# Designing a minibinder against a UTRA domain

A tyrosine stood out on a strand of the target, a UTRA domain-containing protein from an uncultured Fretibacterium species, with several side chains of an 88-residue minibinder gathered around its ring.

Target sequence: MGMEPDSVVLRSGSFEAPKSVSKFLRVPLGTSIFHAVRLRRLDEEPLLLEYVYLSEAAFPGISDRTLSSSSLYSVLEEEYGADLSVGQETISVTYVDAWEARHLRVSEGSPAFFVRSVVTDGGGTPVEYCKSVIRSDRLRLIYHNAACREEEA

Starting binder: PPDKITLEIDGKKYTSDAKKSIDPKTGNTLLHVIIKDESPELIDLFFTLLKSAAVMLEDENGKRLPAKHKVERKSGKTLILDLDIEPQ

The binder's first strand paired with the target strand bearing this residue, Tyr143, while its helix lay across a neighboring hydrophobic patch. All structures and outcomes were computed, and none was checked by experiment. Each mutant of the binder was compared with the reference, the best design up to that point.

## The helix and the strand beside it

The first mutant combined p.Pro40Asn, p.Leu45Asp and p.Thr48Ala, and ranked far worse. In the binder's helix, Leu45 had rested against target Arg40, Leu42 and Leu47, and Thr48 had hydrogen-bonded to that arginine. None of the new residues kept a lasting contact. A carboxylate probably suited the leucine patch poorly, although no substitution was tested alone.

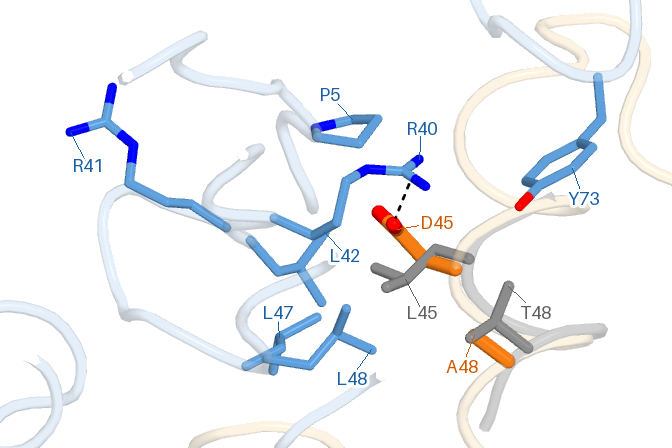
Substitutions p.Leu45Asp and p.Thr48Ala near target Arg40, Leu42 and Leu47, with old side chains gray, new ones orange and target residues blue. In every panel, a dashed line is a polar contact in that particular model; some don't hold up in repeat predictions, and the text doesn't count them.

Together, p.Asp3Phe, p.Glu41Thr and p.Asp44Tyr were predicted to destabilize the complex severely. Binder Asp3 had hydrogen-bonded to target Tyr143 and Ala146, Glu41 had touched target Pro5 and Ser71, and Asp44 had formed a salt bridge with target Arg40. The mutant could not be placed reliably, so its new contacts were unknown.

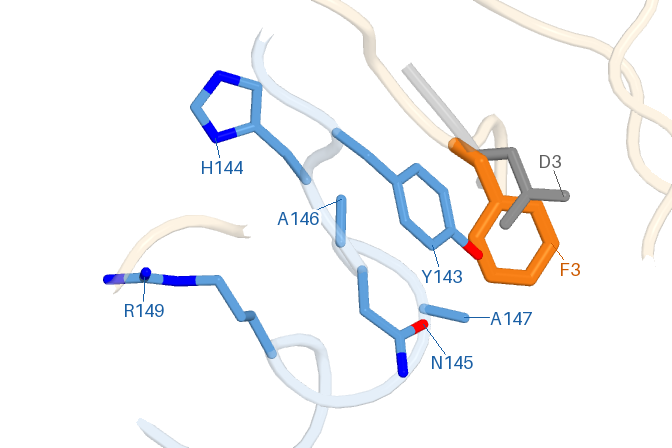
Substitution p.Asp3Phe beside target Tyr143 and Ala146.

With p.Leu7Met, predicted affinity was essentially unchanged. The methionine, in the binder's first strand, retained the contact with target Leu141 and also reached Leu139. Either hydrophobic side chain seemed adequate, and the reference kept leucine.

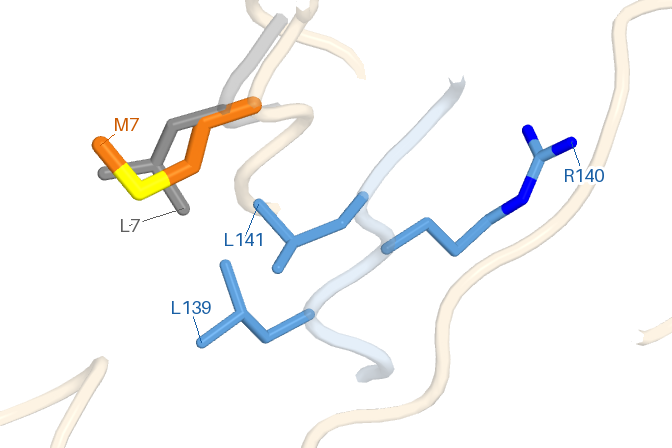
Substitution p.Leu7Met near target Leu139 and Leu141.

The pair p.Lys20Gln and p.Lys51Asp ranked level with the reference and was not retained. Both lysines had only grazed the target. The glutamine remained peripheral, and the helical aspartate approached target Glu89, a like-charge pairing that seemed tolerable here.

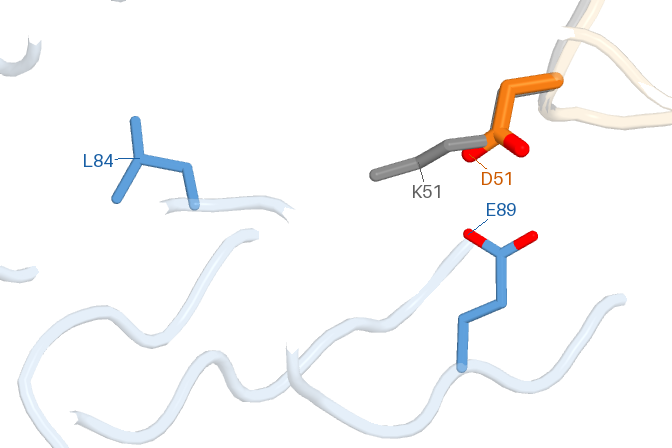
Substitution p.Lys51Asp near target Leu84 and Glu89.

The predicted effect of p.Asp10Ser, p.Leu45Ala and p.Gly76Pro was negative. Serine preserved the loop's backbone hydrogen bond to target Arg138 but gave up the salt bridge. Alanine lost the target leucines that binder Leu45 had covered, and proline lost a faint contact with target Glu77. Both mutants lacking Leu45 had thus fared poorly, suggesting that its hydrophobic bulk mattered.

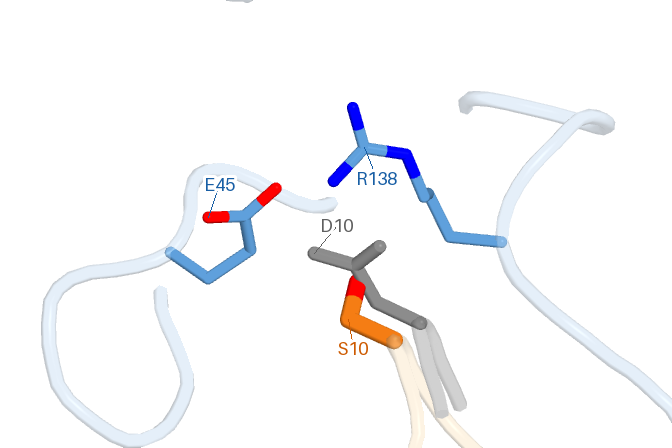
Substitution p.Asp10Ser beside target Glu45 and Arg138.

The helix substitution p.Leu42Phe had a neutral predicted effect and was set aside. The ring met target Met3 and Pro5 just as leucine had, so the extra size apparently offered little.

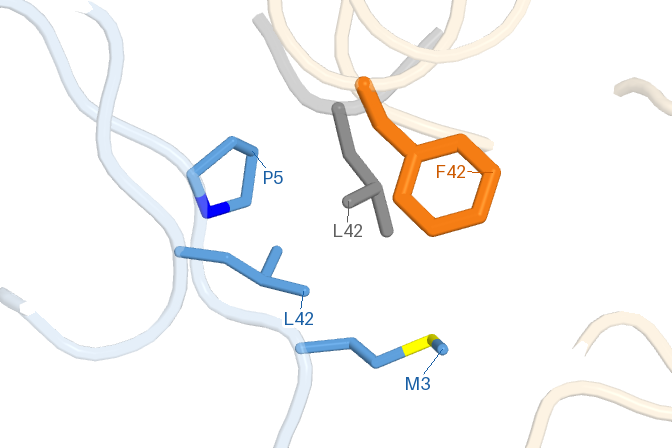
Substitution p.Leu42Phe near target Met3 and Pro5.

## The paired strand and its surroundings

A mutant carrying p.Asp10Phe, p.Lys13Asn and p.Thr29Ile ranked better and became the reference. Binder Asp10 had paired with target Arg138 but also lain near the like-charged Glu45. Phenylalanine kept the backbone bond and spread across target Glu45, Leu47, Arg135 and Arg138, whose aliphatic portions can accommodate a ring. Binder Ile29 made fuller contact with target Tyr143 than threonine had, while Asn13 stayed marginal. Added nonpolar contact plausibly helped, but the credit could not be divided.

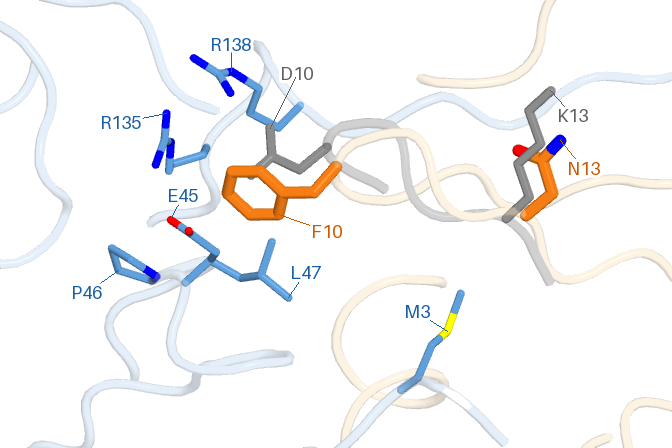
Substitutions p.Asp10Phe and p.Lys13Asn with target Met3, Glu45, Leu47, Arg135 and Arg138.

Predicted affinity increased with p.Pro1Met and p.Ile9Val, and both were carried forward. The terminal methionine only brushed target Ala146 and Arg149. The smaller valine still met target Leu42 and Leu47 but no longer Leu139. Elsewhere, binder Glu60 gained a salt bridge to target Arg149. The contacts at the substituted positions did not explain the gain.

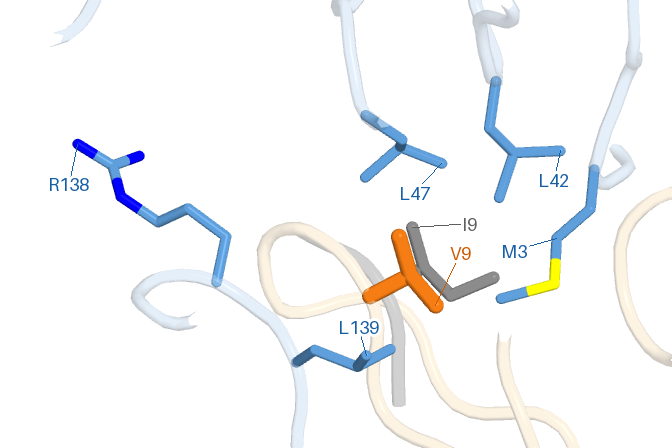
Substitution p.Ile9Val among target Leu42, Leu47 and Leu139.

The loop substitution p.Glu58Phe had a strongly negative predicted effect. Backbone hydrogen bonds to target Leu141 and Tyr143 survived, and the ring lay against Arg140, but the salt bridge to that arginine and the contact with Ile142 disappeared. Nonpolar contact apparently could not replace the charge pair.

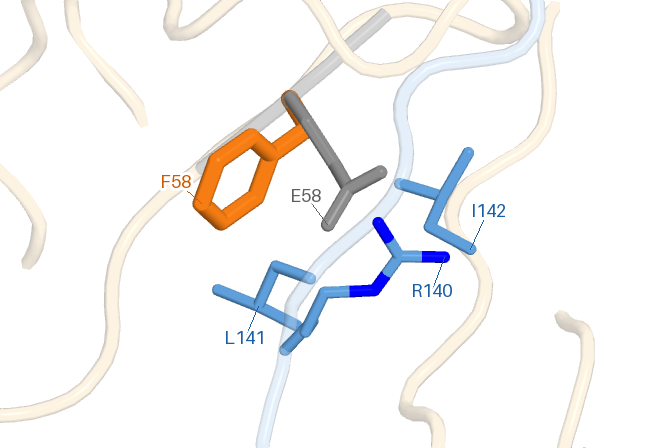
Substitution p.Glu58Phe beside target Arg140, Leu141 and Ile142.

Predicted affinity decreased sharply with p.Glu8Arg. This strand position kept its backbone pairing with target Arg140 and newly touched Ile142, but its salt bridge became a meeting of positive charges. Target Arg140 therefore seemed to favor acidic partners at both binder positions 8 and 58.

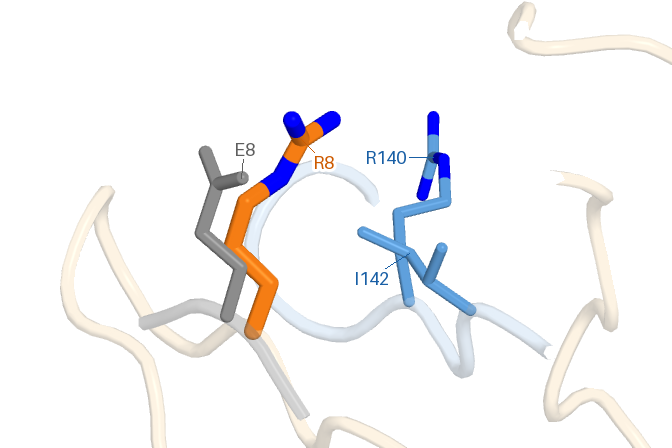
Substitution p.Glu8Arg near target Arg140 and Ile142.

## The hydrophobic patch and the rim

Combining p.Leu49Trp with p.Gly76Val produced a mutant that ranked far worse. Binder Leu49 had met target Leu139 from the helix, and tryptophan extended to Arg140 as well, while the loop valine settled against target Glu77. Binder Leu45 and Phe46 each lost contact with a target partner. The indole may have crowded the helix, or valine may have strained a loop suited to glycine.

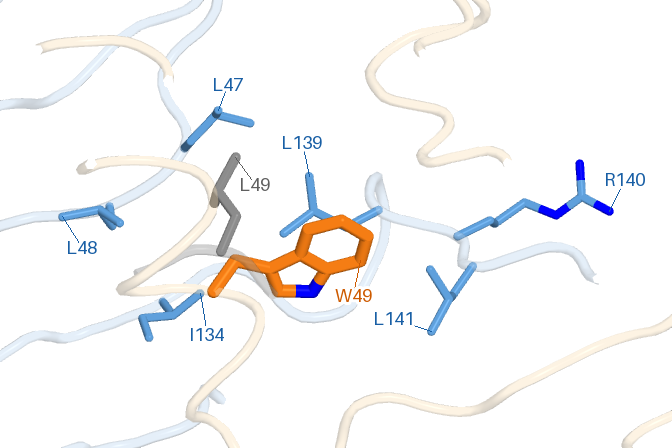
Substitution p.Leu49Trp near target Leu139 and Arg140.

The substitutions p.Lys20Arg and p.Arg73His were predicted to destabilize the complex. Binder Lys20 had by now acquired a hydrogen bond to target Asn145, which arginine did not preserve. At binder position 73, the shorter, mostly neutral histidine lost the salt bridge to target Glu77. Binder Glu60 also parted from target Arg149.

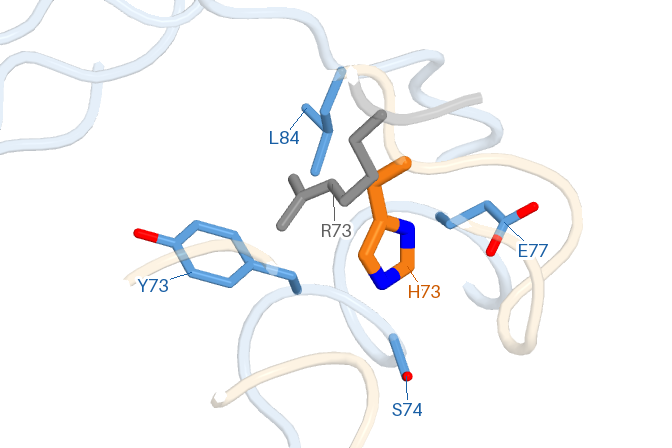
Substitution p.Arg73His near target Tyr73 and Glu77.

On its own, p.Lys20Ala left the ranking about the same, and lysine was kept. Alanine also lost the bond to target Asn145, which therefore seemed dispensable. This pointed toward the loss of binder Arg73 in the previous mutant, without excluding a cost specific to arginine at position 20.

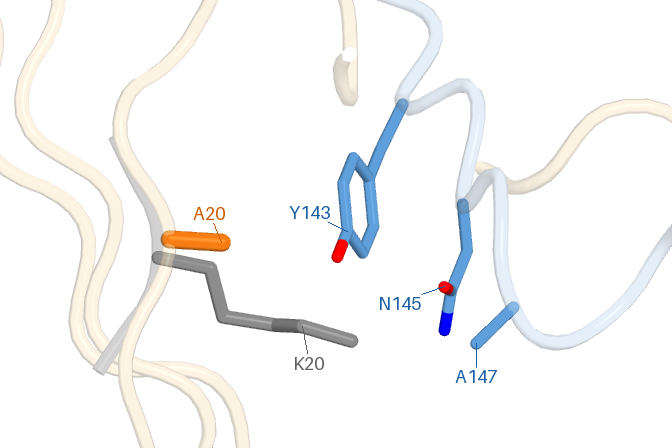
Substitution p.Lys20Ala near target Tyr143 and Asn145.

The single substitution p.Ser52Val was predicted to stabilize the complex and entered the reference. From the helix, serine had touched target Phe113, whereas valine engaged both Phe113 and Ile134. Exchanging a hydroxyl for a compact nonpolar group probably suited this hydrophobic surface.

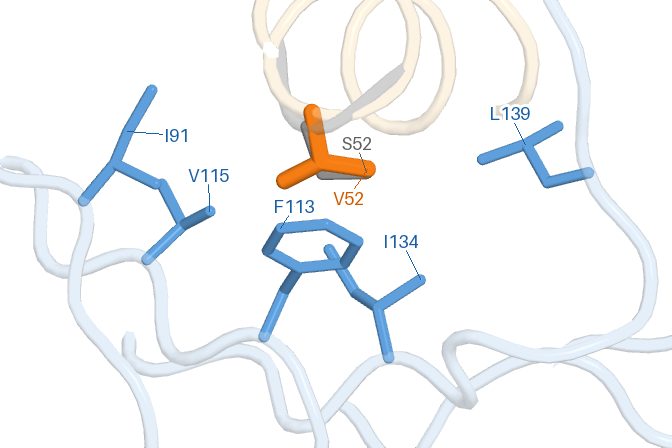
Substitution p.Ser52Val near target Phe113 and Ile134.

## Around the target's Tyr143

With p.Ile5Asn, predicted affinity decreased. The strand isoleucine had lain against target Leu141 and Tyr143. Asparagine left the leucine and hydrogen-bonded to target Tyr143 and Ala146, as binder Asp3 had done, while Asp3 lost the tyrosine. Binder Thr6 and Glu8 took new backbone partners, suggesting that the strand had slipped in register without its hydrophobic anchor.

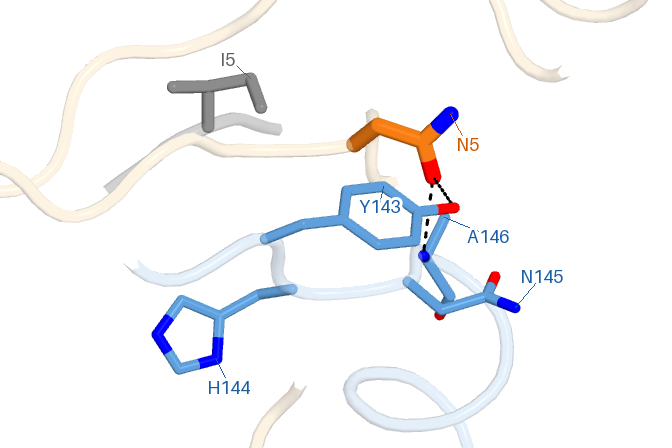
Substitution p.Ile5Asn near target Tyr143 and Ala146, with the old binder laid onto the new pose.

The mutant with p.Lys20Phe and p.Leu65Ile ranked worse. Phenylalanine lost the bond to target Asn145 and only skimmed Tyr143. The loop isoleucine still touched that tyrosine, as leucine had, but binder Ile29 no longer did. Since alanine had been tolerated at position 20, disturbed packing around the ring was a likelier cause than the missing bond.

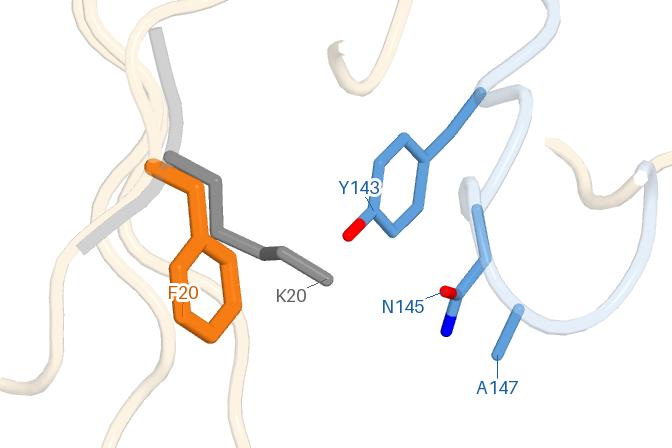
Substitution p.Lys20Phe near target Tyr143 and Asn145.

## What the target wants from a binder

The best design carried p.Pro1Met, p.Ile9Val, p.Asp10Phe, p.Lys13Asn, p.Thr29Ile and p.Ser52Val. It ranked far better than the starting binder, and its interface was predicted with confidence.

Final binder: MPDKITLEVFGKNYTSDAKKSIDPKTGNILLHVIIKDESPELIDLFFTLLKVAAVMLEDENGKRLPAKHKVERKSGKTLILDLDIEPQ

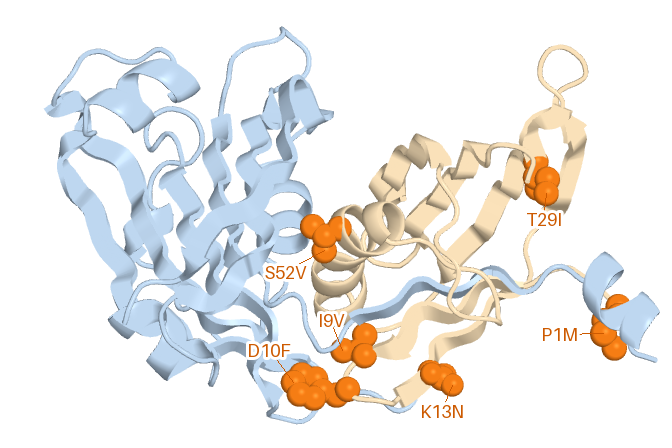
The whole final complex, with the target pale blue, the binder pale orange and side chains that differ from the start as orange spheres.

The predictions favored a binder strand paired with target residues 138 to 144, with hydrophobic Ile5 against target Leu141 and Tyr143, and leucine or methionine at binder position 7. Acidic side chains at binder positions 8 and 58 were preferred opposite target Arg140. On the helix, a compact nonpolar residue at position 52 suited target Phe113 and Ile134.

Evidence from combined substitutions, which was less certain, favored binder Leu45 and Leu49 over the target's leucines, Phe10 beside target Arg138, Ile29 and Leu65 around target Tyr143, and Arg73 opposite target Glu77. Binder positions 20, 42 and 51 tolerated some change.

The predictions argued against removing or reversing the charges facing target Arg140 and against making binder position 5 polar. More tentatively, they disfavored a small or charged residue at binder position 45, a bulky one at 49, and replacing the acidic residues at 3, 41 and 44 together.